# Editing an antibody against ribosome-binding factor A

The starting design was an antibody Fv, a pair of heavy and light variable domains, modelled against ribosome-binding factor A from Bacteroidota. Every structure here was computed, and every effect on binding comes from a calculation rather than an experiment.

Target: MGIRQEKFAKQIQRDLGDLFQQNRQKWLGGEFVTISGVKATPDLGLAKIYISVINVTGRKTVMENLELFGKEIRMELAKKLRHEVRKVPELAFYEDDSLDYVSKMDKIFEELNKKQDPKEE

Starting design: VH: EVKLQQSGAELARPGTSVKLSCKASGYTSTSVWMQWIKQRPGQGLEWIGAVAALNGETRFSQKFKGKATLTADKSSSTAYMQLSSLSSEDSAVYFCARGARLEPGYYILALGYWGQGTSVTVSA VL: DIVMTQSQKFMSTSIGDRVSITCKASQNVGNFVAWYQQKPGQSPKLLIYSADNRYTGVPDRFIGSESGTDFTLTISNMQSEDLADYFCQQNFGDPDAFGAGTKLELK

Folding the sequences together gives this model.
């Protein structure tokens, strides 16, 4: 990811973080989340937003509400980015599976003590 | 794949109401907005509004406030549009449509799935 | 309300031609523009989303582009099955709005 993409991704992460804090009840169903990362495509047309949900039982609610309010979220982000960027990206929301990945790697590691069956991310 | 099946053609008199339905099958997320579009014969597409089954929230074009009522039944994956106080201007084909899912977690606003349309004819 | 203007209602074309259909937004809508194809008696089909991304299954000859508030759908090497009505749509602000449509006709 180039310097321009990295600056763009960091700006989105900050602005979305602020917006999520301001709209937690409506957009997140009252759940607490962190944006663990943002990855922008080279043309800056898509931003992949990785969401870590503090309460694991709230994951479904968060992801459903992000889908439900996707248009509003993108519109409010567009208002914040209006003077900073030429183009407002599409937003794709993904659960951050780094904790799930760690759990999968722990399980794979346990299985590797018995047989070899490595899995990549 | 998502499929949207709309109710059959309606013939109605001026001043009455009709209720159209749109049933989603395949992947049926309640958090996705079902949108409604009007098309008069030989004319363009008009956005009426949208409804989300998850919470019943609606959005409307100002032109259709008071004309259209949008509801959704989460358990049956069916959205409804009632058109009231019908006049000849309401004679049209009405489509339901929803945003596409390109992959899990990646939904776009552009309307990738469309119903077959329901014809409404209002005549005296 | 945001208005999407397709100034040409009809365009005559020939098989194999390059055809460009234009759409102008009344205000800045970013890249929140989609293009649809509709054939007689059928529902619209999504061609382009976010101004320049082809939807799944759409042939490479359909090309979306933008300059400011001007949006263009280009069909390179026009085919007989491309004779249809074409609509732009903004999905930036409520209410969403469609252009009035452009009908491609065989010359």

Binder residues carry H: for the heavy chain or L: for the light chain, and target residues have no prefix. Numbering is sequential along each chain, with no antibody scheme applied.

The Fv sat across a helical stretch of the target and the neighbouring strands. At one end, H:S31, H:W33 and H:L54 gathered around L68. In the middle, K71 lay against H:L109 and formed salt bridges with L:D94 and L:D96. Farther along, L:F32 rested on R74 and V88, and L:F92 on A78. CDR-H3 reached the strands, where H:Y106 covered L46 and A92, while CDR-L2 met K87 and E90.

Each trial made one edit to the baseline, the best design up to that point.

## CDR-H2 and the patch around L68

In the first trial, H:L54R probably left the binder holding the target less tightly, going by the prediction. The leucine had packed against L68. Arginine traded that contact for a salt bridge to E64 and a hydrogen bond to N65, and L:F32 picked up a contact with A78.

Those gains sound attractive, but charged groups must shed water to pair up, and a long side chain loses freedom when pinned down. Such costs may have outweighed the new bonds. The starting design remained the baseline.

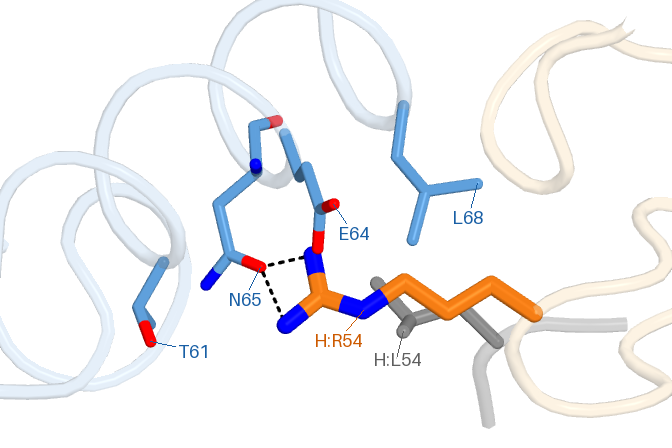
H:L54R beside T61, E64, N65 and L68, with the old side chain in gray, the new one in orange and target residues in blue. These views use one predicted model apiece and draw its polar contacts as dashes; the text goes by what most predictions agree on, which may be fewer bonds.

In the model, H:A52I rendered the binder far less sticky toward the target. The alanine had only grazed L68, and with isoleucine there was no reliable pose from which to read contacts. One plausible reading is that a bulky, branched side chain did not fit at this point in CDR-H2. The edit was dropped.

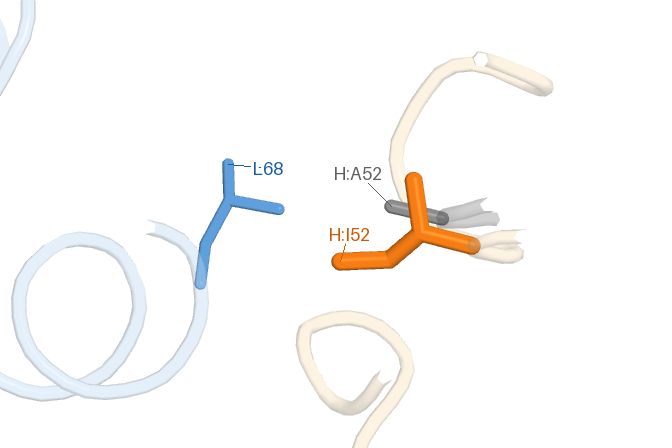
H:A52I with target residue L68.

## The CDR3 loops along the helix

The prediction for L:F92L was that it made the binder bind no differently. In CDR-L3, the phenylalanine had rested on A78, whereas leucine settled on M75. L:F32 also reached M75, L:Y49 met E90, and L:S50 hydrogen-bonded to R74. One greasy side chain seemed able to stand in for another here, and the extra contacts brought no clear advantage. Phenylalanine stayed.

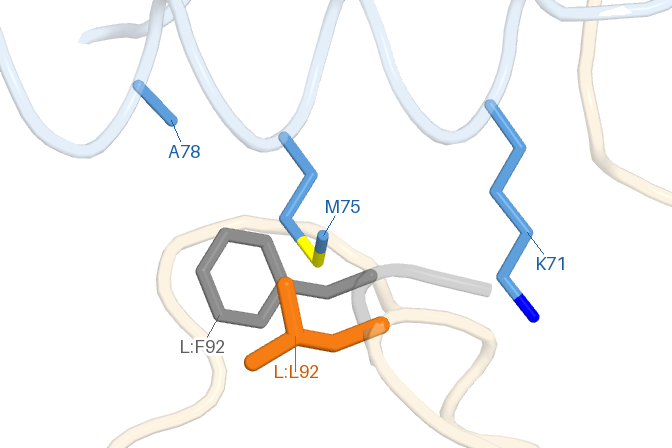
L:F92L near K71, M75 and A78.

H:L109P was predicted to leave the binder gripping the target more tightly. This CDR-H3 position packed against K71 both before and after. Elsewhere, H:A52 closed onto L68 and L:F32 onto M75, although H:R59 came near the like-charged K26.

Proline restricts the backbone, so it may have steadied the loop in a useful shape while still offering a nonpolar surface to the lysine's carbon chain. The design with H:P109 became the baseline.

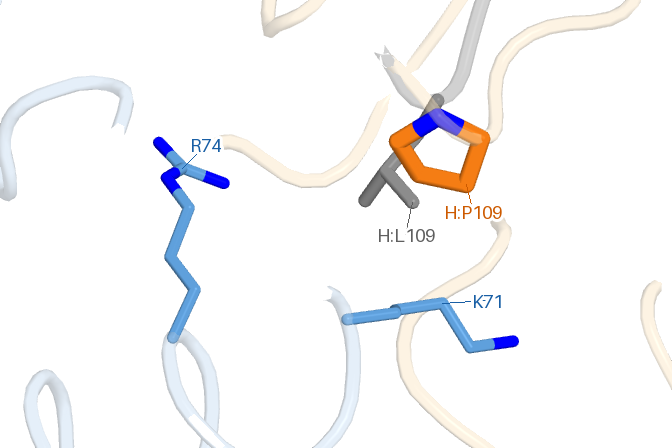
H:L109P next to K71 and R74.

## Light-chain contacts near E90 and M75

L:N53D rendered the modelled binder less sticky. The CDR-L2 asparagine had made only glancing contact with E90. Aspartate is nearly the same shape, but it put a negative charge close to the target's D43. Repulsion is the likely explanation, and the edit was discarded.

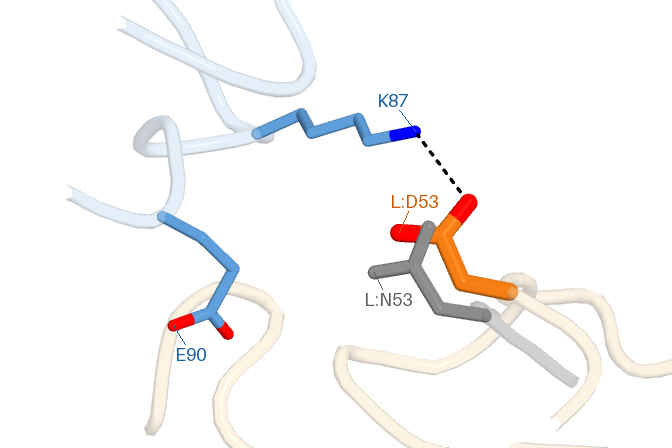
L:N53D with K87 and E90.

The computed verdict on L:F92H was that it made the binder bind worse. In this baseline the phenylalanine lay on M75, and histidine did too. However, L:N31 lost its hydrogen bond to the V88 backbone, and L:Y49 came away from E90.

Since leucine had been tolerated, the position probably cared more about hydrophobicity than about having a ring. Polar histidine is a poorer partner for methionine, and it was not kept.

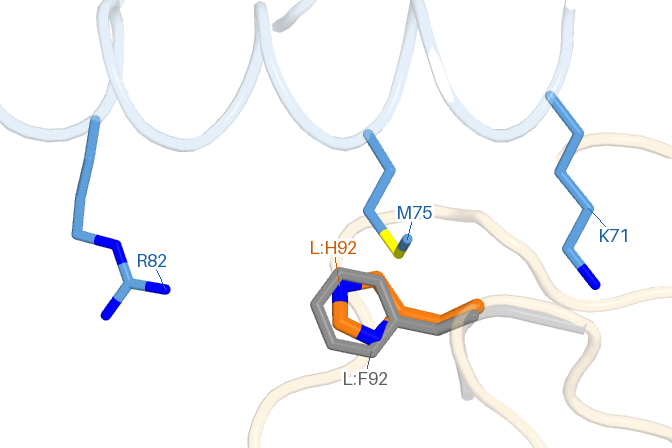
L:F92H among K71, M75 and R82.

L:N53F probably left the binder attached about as tightly as before, according to the model. Where asparagine had brushed E90, the phenylalanine packed against G45 and K87, while the bond from L:N31 to the V88 backbone disappeared. The gain and loss may have cancelled. That a large neutral ring was tolerated supports charge as the trouble with aspartate. The baseline kept its asparagine.

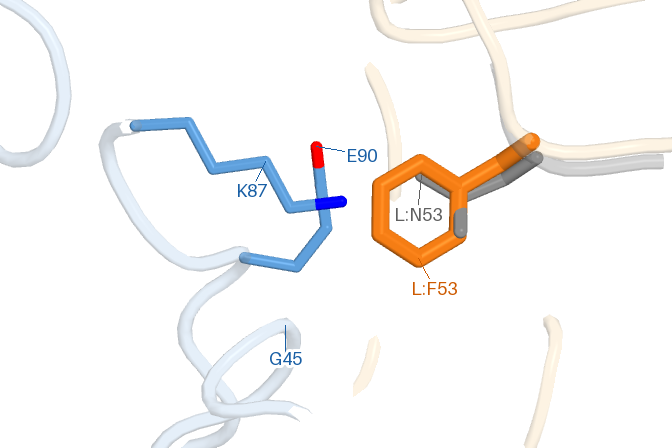
L:N53F near G45, K87 and E90.

## CDR-L3 around K71

In the calculation, L:N91D made the binder stickier toward the target. The asparagine had hydrogen-bonded to K71 through its backbone. Aspartate preserved that bond and also packed against the lysine.

No salt bridge appeared for the new residue, but extra negative charge near a lysine could still have helped. The same substitution had fared badly at L:N53, where it approached an acid, which shows how much the neighbours matter. L:D91 joined H:P109 in the baseline.

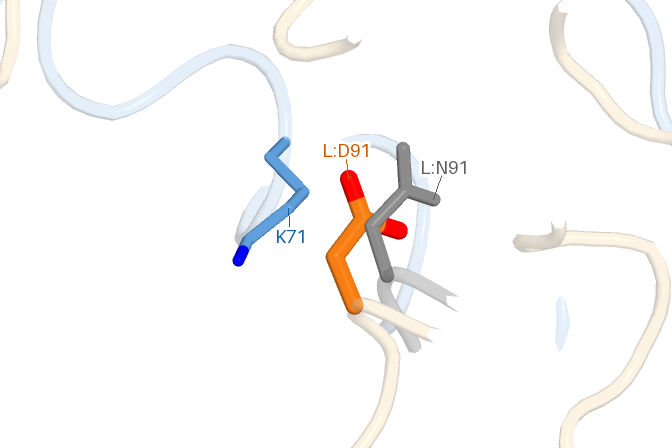
L:N91D beside K71.

The forecast for L:P95V was that the binder would bind much as it had. Neither proline nor valine made lasting contact with the target. Nearby, the backbone of L:G93 gained a hydrogen bond to K71, and H:R59 no longer sat close to that lysine's like charge. Both shifts look helpful, so the contacts do not explain the flat result. The proline stayed.

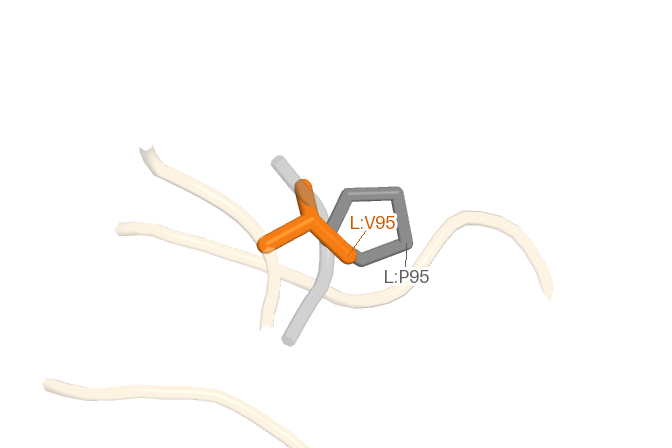
L:P95V, with no target residue close enough to be drawn.

## CDR-L1 facing A78 and V88

L:G30F was predicted to leave the binder holding on more tightly. Glycine, with no side chain, had made no steady contact. The phenylalanine lay across A78 in the helix and V88 in the loop beyond it. L:F92 also gained packing against K79, and H:S29 a hydrogen bond to E67.

Alanine and valine offer a nonpolar surface that suits an aromatic ring, and covering it probably supplied the benefit. L:F30 was carried forward with the two earlier edits.

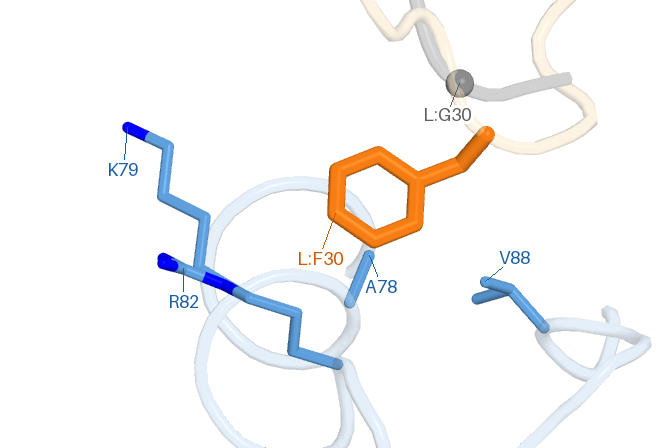
L:G30F with A78, K79, R82 and V88.

## The heavy chain around E67

In the model, H:Y107L rendered the binder no more or less sticky. Tyrosine at this CDR-H3 position had packed against E67, and leucine did the same. Neither the ring nor its hydroxyl appeared necessary, but with nothing gained, the baseline stood.

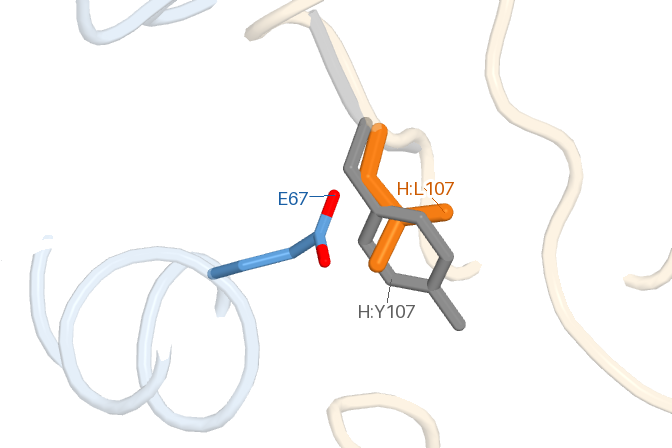
H:Y107L against E67.

The prediction for H:S31D was that it made little difference to binding. The CDR-H1 serine had packed on E64 and E67 and shared a backbone hydrogen bond with L68. Aspartate merely skimmed L68. H:S29 lost its bond to E67, while H:V32 moved onto that residue.

An acid withdrawing from a pair of glutamates makes chemical sense. The lack of a penalty suggests that the serine's contacts were modest or replaceable. The edit was not retained.

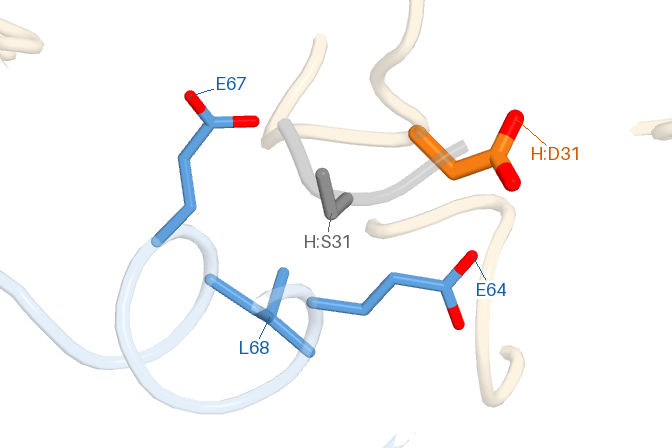
H:S31D near E64, E67 and L68.

H:Y107V was expected to leave the binder holding the target just as tightly. Valine still reached E67, as tyrosine had, and the H:G105 backbone gained a hydrogen bond to it. Meanwhile H:S29 and H:S31 lost their contacts with E67, and H:S31 its backbone bond to L68. This corner seemed able to rearrange at little cost. Tyrosine remained.

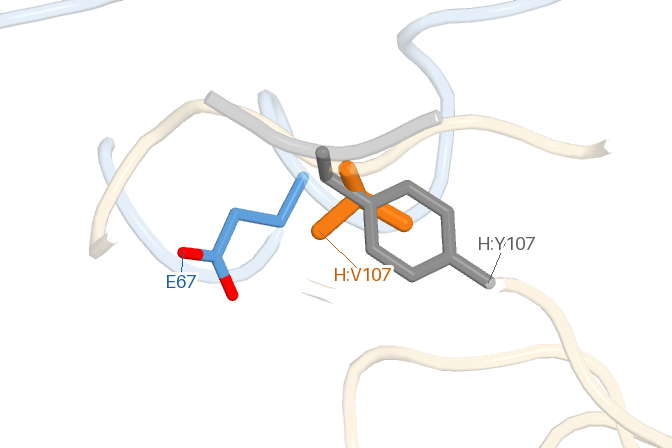
H:Y107V against E67.

## The strand at F93 and the L68 patch

H:G105W rendered the binder less sticky in the prediction. The glycine had formed a backbone-to-backbone hydrogen bond with F93, in a target strand. Tryptophan packed against Y94, but that bond was gone.

Glycine can take conformations and make close approaches that larger residues cannot, which may have let CDR-H3 meet the strand. Unlike L:G30, this glycine already had a role at the interface, and it was kept.

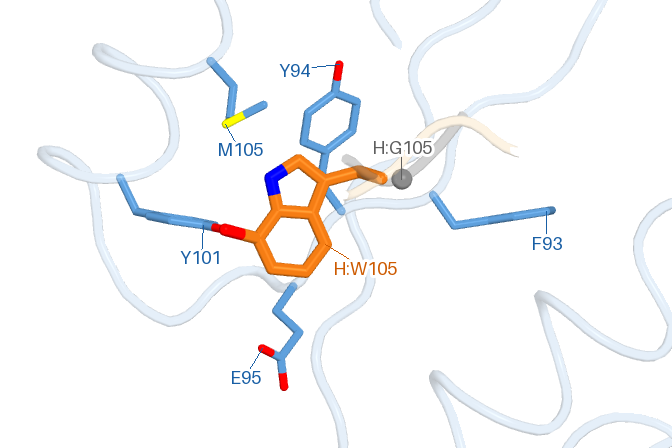
H:G105W with F93, Y94, E95, Y101 and M105, the old binder laid onto the new pose.

The computed result for H:L54G was that the binder bound no differently. Leucine had been packing on E64 and L68, and glycine kept no steady contact. H:A52 also left L68, and L:F32 left K71.

The leucine's packing therefore seemed dispensable. Although the baseline had changed since H:L54R, this suggests that arginine suffered from what it introduced more than from what it replaced. The baseline was unchanged.

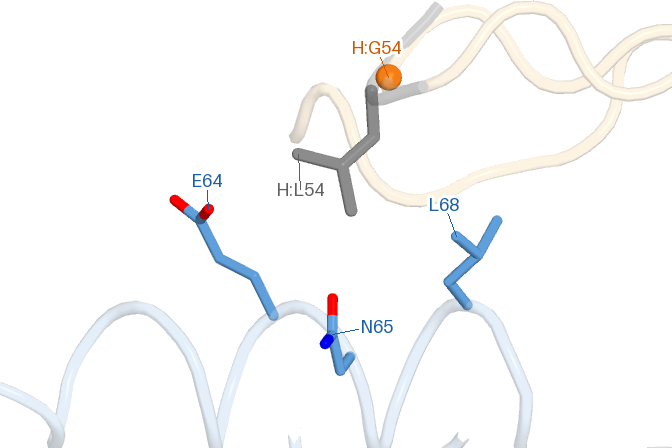
H:L54G near E64, N65 and L68.

## What the target favors

The best design combined H:L109P, L:N91D and L:G30F, and was predicted to bind far better than the start, with a confidently modelled interface.

Final design: VH: EVKLQQSGAELARPGTSVKLSCKASGYTSTSVWMQWIKQRPGQGLEWIGAVAALNGETRFSQKFKGKATLTADKSSSTAYMQLSSLSSEDSAVYFCARGARLEPGYYIPALGYWGQGTSVTVSA VL: DIVMTQSQKFMSTSIGDRVSITCKASQNVFNFVAWYQQKPGQSPKLLIYSADNRYTGVPDRFIGSESGTDFTLTISNMQSEDLADYFCQQDFGDPDAFGAGTKLELK

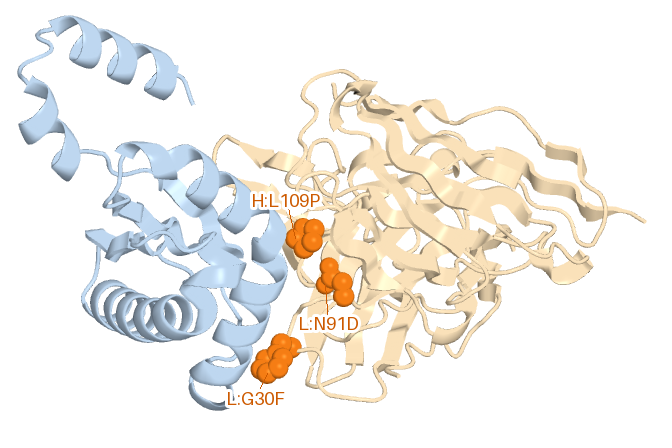
The final complex, with the target in pale blue, the binder in pale orange and the side chains that differ from the start as orange spheres.

The predictions favor surrounding K71 with close packing and negative charge: proline at H:109 and aspartate at L:91, alongside the salt bridge from L:D96. They also favor hydrophobic cover over M75, A78 and V88, supplied by phenylalanines at L:30, L:32 and L:92. Leucine could substitute at L:92.

On the heavy chain, they favor a small residue at H:52 beside L68, and glycine at H:105 for the backbone bond to F93. H:W33 on L68, H:Y106 on the strands, and the salt bridges from H:R101 to E67 and L:D52 to K87 also carried the final interface, though no trial tested them. H:31, H:107 and L:95 tolerated the substitutions tried.

The changes to avoid, by these predictions, are bulk at H:52 or H:105, arginine at H:54, polar histidine at L:92, and an acid at L:53, close to the target's D43.